# Nanobody substitutions against a DUF2116 family zinc-ribbon protein

The target was a DUF2116 family Zn-ribbon domain-containing protein from Flavobacteriia.

Target sequence: MSSICKNCGTVIRGRVDKKYCDDSCRSSYHNNKYGDVTRTMRSTHRLLRRNWKILSHYYNNGATEVSYGLLHSEGFIPEYVTGVIVNESTVKYRCYEYTFEIDNEGCIHIDAGYEGY

Starting nanobody, numbered sequentially along the chain: QVQLQESGGGLVMTGGSLRLSCAVSGRTDSVKQVAWFRQAPGKEREFVSGMLLIFGVTYSADSVKDRFTISRDKTKNTVYLQMNSLKPEDTAVYYCAANDWLNSRSINKPEDYSYWGQGTQVTVSS

This is the structural model for those sequences.
């Protein structure tokens, strides 16, 4: 028996394991179903990677206390992190193997380690 | 500029519950942290509970962490403090405070918060 295109609902002739009429229908189905989520994931990954590169650069050059304004001007966005560690008095943010804290004078303190990762 | 308006205070019996609201207005998208503080007569303001808004991460003083819950309704730009099992020692003026940066190193100190509401009175009677 014939199969039915997942995208347009048209009867497909040929192989019974075909799921789409053609590559155009396949692309449309995936773009409609996953396109917004995939775009969000790419954008998030790009921002995380940028933050990581910035933290890595300063940490590995020995500048472990850096102005927030300087990092922000280079594209650092502290809301994009891989973890948040909080207790009753302090917060530490994690971006992969790097951690940072933001003090009330506008400086970022960078450390490294895979503790708890 | 950020403005904070507390509501929901009142008189309640020991063991009762109240929910406080902190309505955030003005540059609402700039607010990164919100916290509740309280001040009883003759005492210093003390930290109650706080939230890092973008992360939804919460933190509370040990004295209230099993009874009080902070939460947020982003669509209403409102932060809540649900207070359960209230005791007379919870009687105080409760203040909402906020920052437009992500403070890491004194999240429980009133002097490290930039914006404040006017306070709402909570009275717990025996």
């Amino acid at each position: 028996m014939s199969s039915i295109c997942k995208n347009c609902g048209t009867v497909i002739r040929g192989r019974v394991d075909k799921k789409y009429c053609d590559d155009s229908c396949r692309s449309s189905y995936h773009n409609n179903k996953y396109g917004d989520v995939t775009r969000t994931m790419r954008s998030t990954h790009r921002l995380l990677r940028r933050n990581w590169k910035i933290l890595s650069h300063y940490y590995n050059n020995g500048a472990t206390e850096v102005s927030y304004g300087l990092l922000h001007s280079e594209g650092f966005i502290p809301e994009y992190v891989t973890g948040v560690i909080v207790n009753e008095s302090t917060v530490k943010y994690r971006c992969y193997e790097y951690t940072f804290e933001i003090d009330n004078e506008g400086c970022i303190h960078i450390d490294a380690g895979y503790e708890g990762y | 500029q950020v403005q904070l308006q507390e509501s929901g205070g009142g008189l309640v019996m020991t063991g009762g519950s109240l929910r406080l609201s902190c309505a955030v207005s003005g540059r609402t998208d700039s607010v990164k942290q919100v916290a509740w503080f309280r001040q009883a007569p003759g005492k210093e303001r003390e930290f109650v509970s706080g939230m890092l808004l973008i992360f939804g991460v919460t933190y509370s003083a040990d004295s209230v962490k099993d009874r009080f819950t902070i939460s947020r309704d982003k669509t209403k730009n409102t932060v809540y403090l649900q207070m359960n099992s209230l005791k007379p020692e919870d009687t105080a003026v409760y203040y909402c405070a906020a920052n437009d940066w992500l403070n890491s190193r004194s999240i429980n100190k009133p002097e490290d918060y930039s914006y404040w509401g006017q306070g709402t009175q909570v009275t717990v009677s025996s």

The structures and binding effects described here, however plausible, were computed rather than measured.

## Step 1: Positions 102 and 105

With phenylalanine in place of both Leu102 and Arg105 in CDR3, the nanobody was predicted to bind far more weakly. Leu102 had rested against target Glu79, while Arg105 had formed a salt bridge with target Glu101 and a hydrogen bond with target His109. The variant had no reliable bound structure. Losing the charge pair was a plausible cause, but neither substitution could be blamed alone. The starting design remained the incumbent, the best so far.

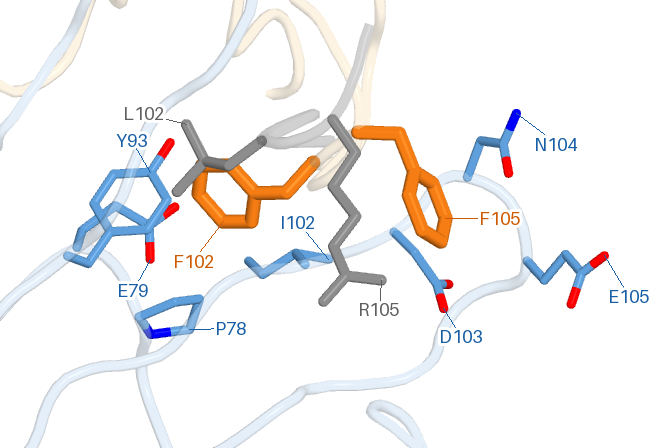
Phenylalanines 102 and 105 are overlaid on the earlier pose near target Glu79, Tyr93 and Asp103, with old side chains gray, new ones orange and target residues blue. Throughout, dashed lines are the polar contacts of just the one model drawn; the text follows the consensus of the predictions, so the two can differ.

## Step 2: Position 99

Lysine in place of Asn99 in CDR3 was predicted to be beneficial. Neither residue made steady contact with the target, although the binder's Asn103 gained a hydrogen bond to target Asn104. The effect was perhaps indirect, through loop shape or attraction to an acidic target surface. Lys99 was carried forward.

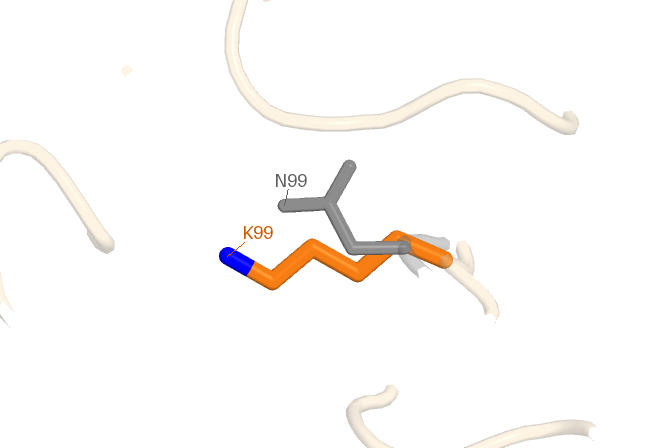
Lysine replaces Asn99, with no target residue close enough to draw.

## Step 3: Position 55

Serine in place of Phe55 in CDR2 was expected to give a much weaker binder. The ring had covered target Val81, Val84 and Tyr93 and reached Glu79. Small, polar serine probably left this largely hydrophobic patch exposed, and the complex could no longer be modelled with confidence.

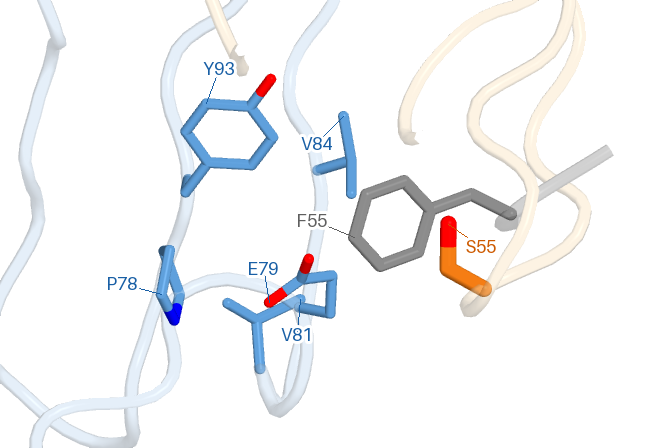
Serine replaces Phe55 near target Val81, Val84 and Tyr93.

## Step 4: Position 102

Threonine in place of Leu102 in CDR3 was predicted to be strongly deleterious. No dependable binding arrangement emerged. Threonine is shorter, more polar and branched next to the backbone, so it may have failed to reproduce leucine's contact with target Glu79.

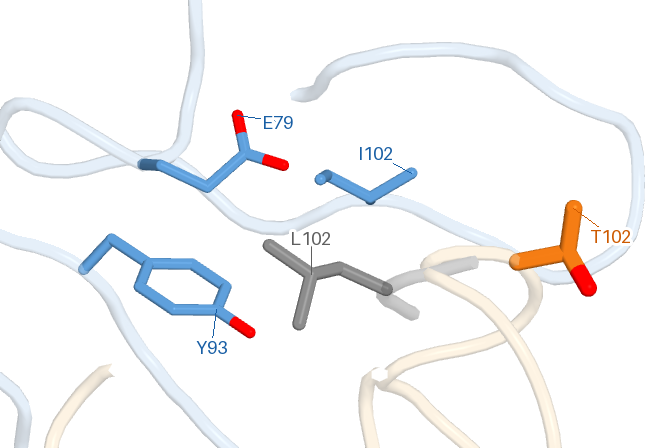
Threonine in place of Leu102 is overlaid on the earlier pose near target Glu79, Tyr93 and Ile102.

## Step 5: Positions 107 and 108

Phenylalanine in place of Ile107 and serine in place of Asn108, both in CDR3, were together predicted to weaken binding greatly. Ile107 had lain against target Ser89, Thr90 and Val91, sharing a backbone hydrogen bond with Ser89, while Asn108 had touched target Glu88 and Ser89. The variant's placement was uncertain. Either added bulk at 107 or lost reach at 108 could have spoiled the fit.

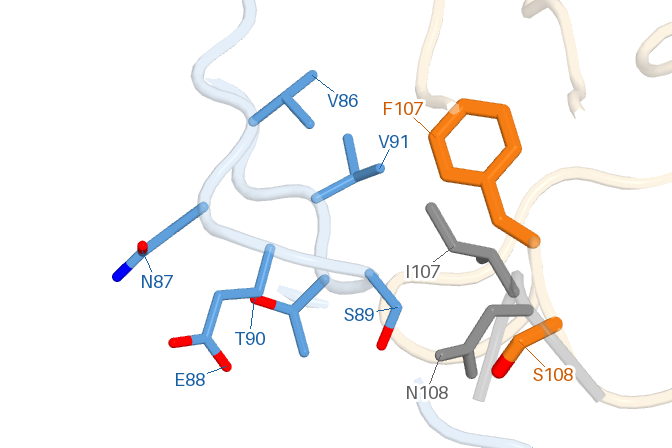
Phenylalanine and serine replace Ile107 and Asn108 near target Glu88, Ser89, Thr90 and Val91.

## Step 6: Position 52

With glycine in place of Leu52 in CDR2, far weaker binding was predicted. Leucine had made a hydrophobic contact with target Val91. Removing the side chain probably left a cavity and loosened the loop, and no convincing complex was found.

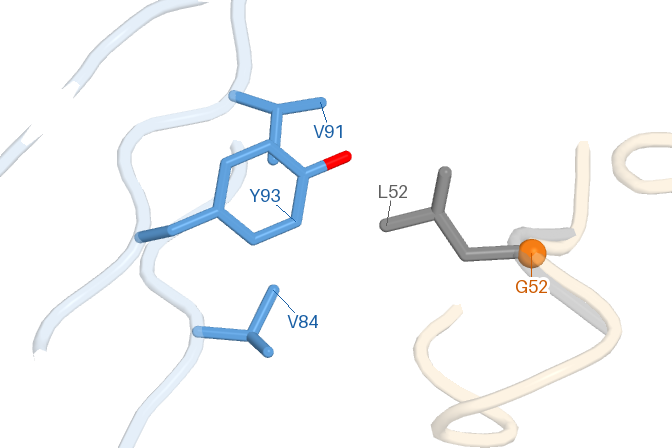
Glycine in place of Leu52 is overlaid on the earlier pose near target Val84, Val91 and Tyr93.

## Step 7: Position 107

The variant with arginine in place of Ile107 was expected to be a far weaker binder. It had no trustworthy docked position. Like phenylalanine in step 5, arginine is larger than isoleucine and lacks its branch near the backbone, suggesting that target Ser89, Thr90 and Val91 suited a compact hydrophobic partner.

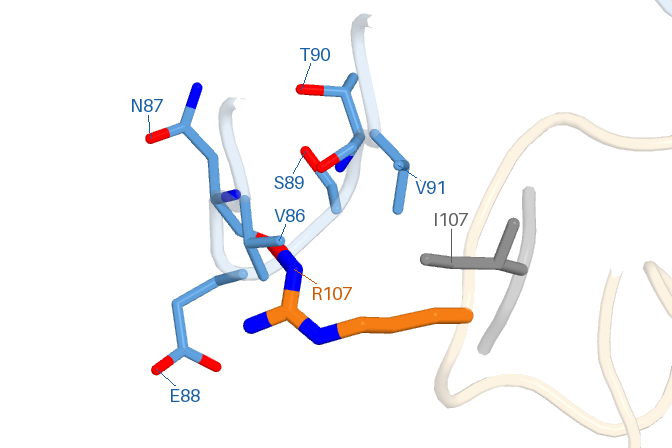
Arginine replaces Ile107 near target Ser89, Thr90 and Val91.

## Step 8: Position 58

Isoleucine in place of Thr58 in CDR2 was predicted to be neutral. Both side chains only grazed target Val86, so the extra hydrophobicity presumably had little to act on. The binder's Leu52 gained contact with target Tyr93, without evident benefit, and the incumbent kept threonine.

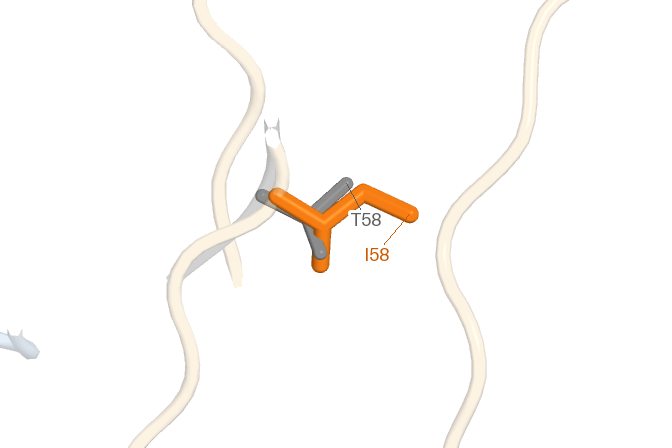
Isoleucine replaces Thr58, with no target residue near enough to show.

## Step 9: Position 102

Tyrosine in place of Leu102 gave a nanobody predicted to bind more weakly. The ring still met target Glu79, but the binder's Asn108 lost contact with target Glu88. A rigid aromatic group may have shifted CDR3, and threonine's earlier result suggested that simply going smaller was no remedy.

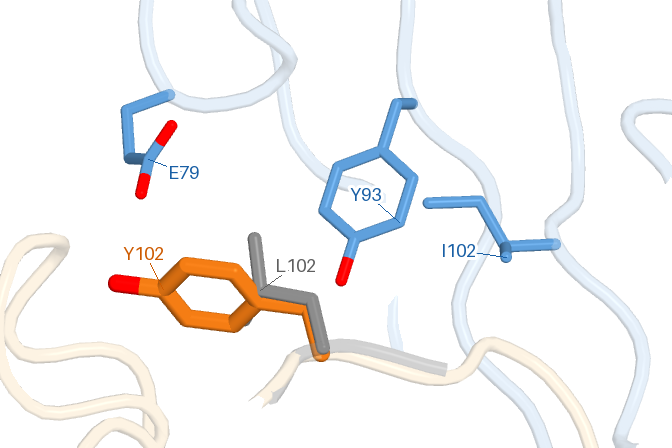
Tyrosine replaces Leu102 near target Glu79, Tyr93 and Ile102.

## Step 10: Position 104

Arginine in place of Ser104 in CDR3 was predicted to be severely deleterious. Serine had nestled among target Val91, Glu101 and Ile102, hydrogen-bonding to the backbones of Val91 and Ile102 through both its own backbone and its side chain. So close an approach probably left no room for arginine, and the binding mode became uncertain.

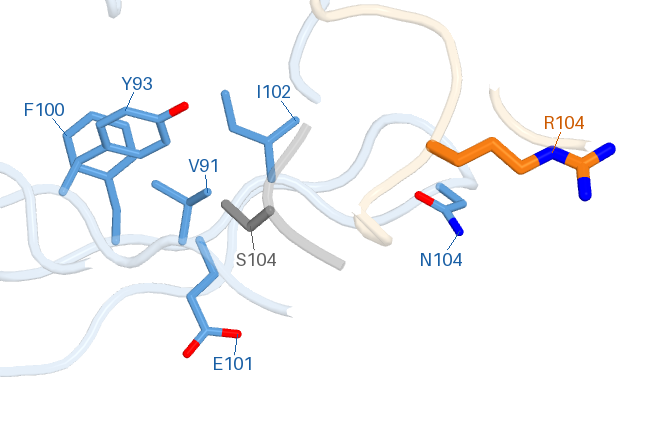
Arginine in place of Ser104 is overlaid on the earlier pose near target Val91, Glu101 and Ile102.

## Step 11: Position 55

Leucine in place of Phe55 left predicted binding essentially unchanged. It only brushed target Val81 and Val84, whereas the ring had also engaged Glu79 and Tyr93. Set beside the serine result, this suggested that hydrophobic bulk mattered more than aromaticity. Phenylalanine was retained.

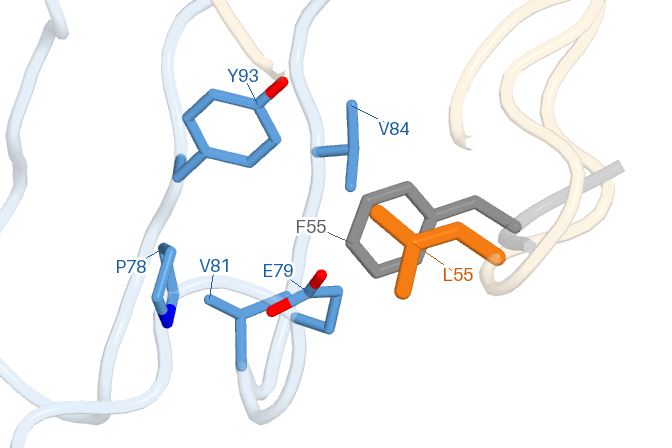
Leucine replaces Phe55 near target Val81, Val84 and Tyr93.

## Step 12: Positions 57 and 59

With threonine in place of Val57 and histidine in place of Tyr59, both in CDR2, the design was expected to be a much weaker binder. Val57 had touched target Val84 and Val86, and Tyr59 had leaned on target Val86 and Glu88. The variant could not be placed reliably. Both substitutions offered less nonpolar surface to the target's valines, a plausible cost, though their effects were not separated.

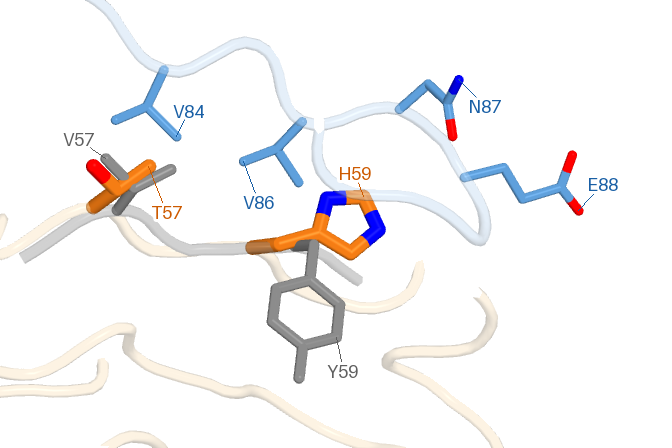
Threonine and histidine replace Val57 and Tyr59 near target Val84, Val86 and Glu88.

## Step 13: Positions 54 and 102

Arginine in place of Ile54 in CDR2, with methionine in place of Leu102 in CDR3, was predicted to make the nanobody bind more tightly. Both original residues had simply rested on target Glu79. Arg54 kept that contact and added a hydrogen bond to the Glu79 backbone, while Met102 extended its contacts to target Pro78 and Tyr93.

Arginine suited an acidic neighbourhood, and flexible, unbranched methionine may have settled where threonine and the aromatic rings could not. Neither substitution was tested alone, so the gain belonged to the pair. Both entered the incumbent alongside Lys99.

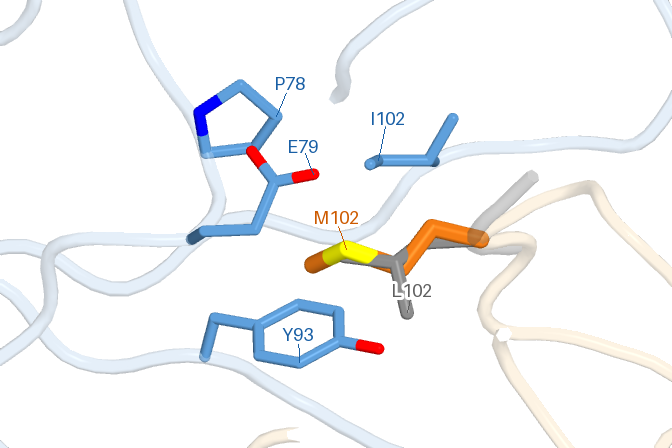
Methionine replaces Leu102 near target Pro78, Glu79 and Tyr93.

## Step 14: Position 55

Lysine in place of Phe55 was predicted to weaken binding drastically. No credible complex resulted, even with target Glu79 nearby as a possible charge partner. Together, the serine, leucine and lysine variants implied that target Val81, Val84 and Tyr93 needed a substantial, uncharged hydrophobic cover.

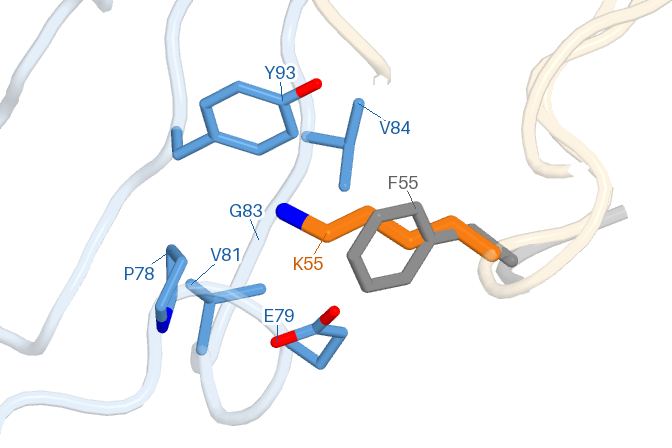
Lysine in place of Phe55 is overlaid on the earlier pose near target Glu79, Val81, Val84 and Tyr93.

## Step 15: Position 57

A much weaker binder was expected with proline in place of Val57. Proline still touched target Val84 but no longer reached Val86. Elsewhere, the binder's Phe47, Ser104 and Arg105 lost close fits against target Glu88, Val91 and His109, respectively. New hydrogen bonds from binder Arg54 to target Tyr80 and from binder Asn108 to the target Glu88 backbone did not compensate. As in step 12, cover over the target's valines may have suffered, here perhaps compounded by proline's constraint on the backbone.

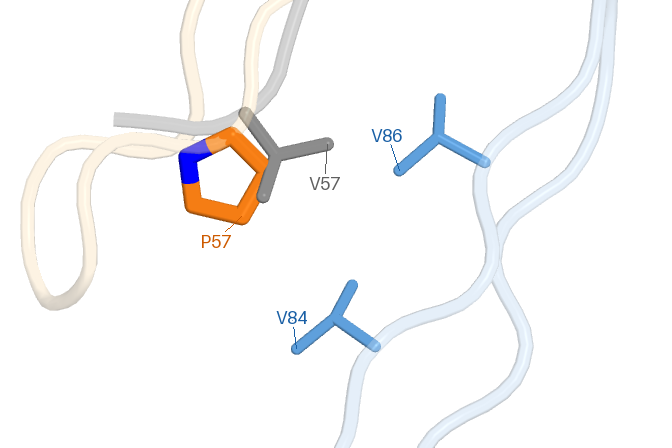
Proline replaces Val57 near target Val84 and Val86.

## Step 16: Position 104

Glutamate in place of Ser104 was predicted to be highly deleterious. The model gave no secure placement of the binder. Repulsion from target Glu101 may have contributed, but positively charged arginine had fared similarly. The likelier common cause was replacing a small hydroxyl-bearing residue, fitted against the target backbone, with a long charged one.

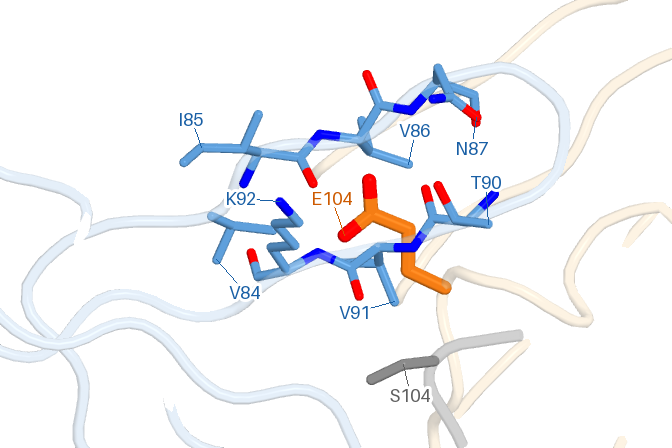
Glutamate in place of Ser104 is overlaid on the earlier pose near target Thr90, Val91 and Lys92.

## Step 17: Position 103

With leucine in place of Asn103 in CDR3, the nanobody was predicted to bind more weakly. Leucine lay against target Asn104 but could not supply asparagine's hydrogen bond. The binder's Asp112 bonded to that residue instead, while its Phe47 and Asn108 lost contact with target Glu88 and its Ser104 eased away from target Val91. The polar link may have helped hold CDR3 in position.

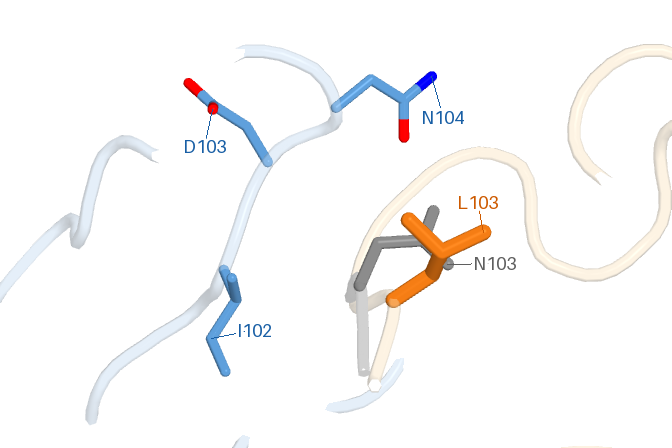
Leucine replaces Asn103 near target Ile102, Asp103 and Asn104.

## Step 18: Position 33

Arginine in place of Gln33 in CDR1 was predicted to make the nanobody bind far more tightly. Glutamine had only skimmed target Tyr93, and arginine made no steady target contact. The binder's Met102 gained a backbone hydrogen bond to target Tyr93, while its Phe55 and Arg105 lost contact with target Glu79 and His109, respectively. These changes did not readily explain so large a gain, which may have involved loop positioning or long-range electrostatics. Arg33 was kept.

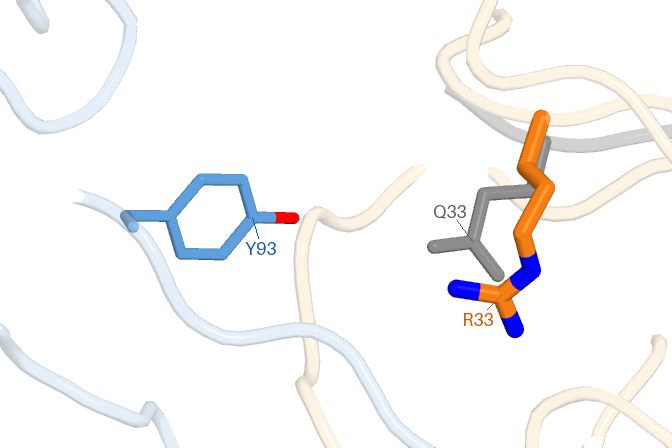
Arginine replaces Gln33 near target Tyr93.

## What the target favors

The best design carried Arg33, Arg54, Lys99 and Met102. It was expected to be a far stronger binder than the starting nanobody, and its interface was modelled with confidence.

Final sequence: QVQLQESGGGLVMTGGSLRLSCAVSGRTDSVKRVAWFRQAPGKEREFVSGMLLRFGVTYSADSVKDRFTISRDKTKNTVYLQMNSLKPEDTAVYYCAAKDWMNSRSINKPEDYSYWGQGTQVTVSS

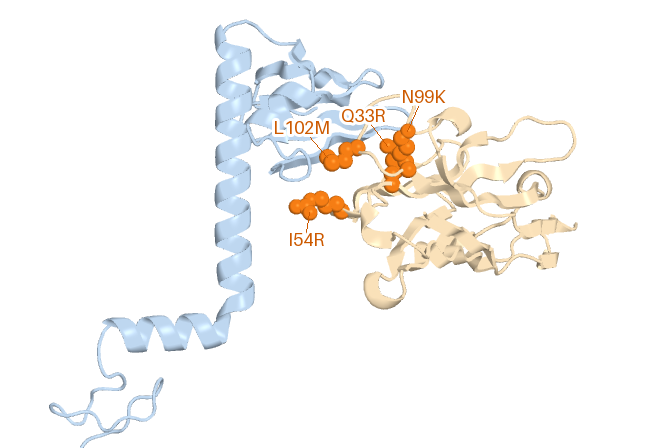
The final complex is shown with the target pale blue, the binder pale orange and the side chains that differ from the start as orange spheres.

The predictions favored hydrophobic cover over target Val81, Val84, Val86, Val91 and Tyr93. The binder supplied it through Leu52, Phe55, Val57, Tyr59 and Ile107, with leucine also acceptable at 55. Against the backbones of target Val91 and Ile102, they favored the small, hydrogen-bonding binder Ser104, flanked by Asn103 for target Asn104 and Arg105 for target Glu101.

Around target Glu79, the binder kept its Lys32 salt bridge, and the models preferred Arg54 and flexible Met102 as a pair. Positive residues at binder positions 33 and 99 also helped without steady target contact, but charge was no general remedy. The predictions argued against charged residues at binder positions 55, 104 and 107, serine at 55, glycine at 52, proline at 57, leucine at 103, and threonine or tyrosine at 102.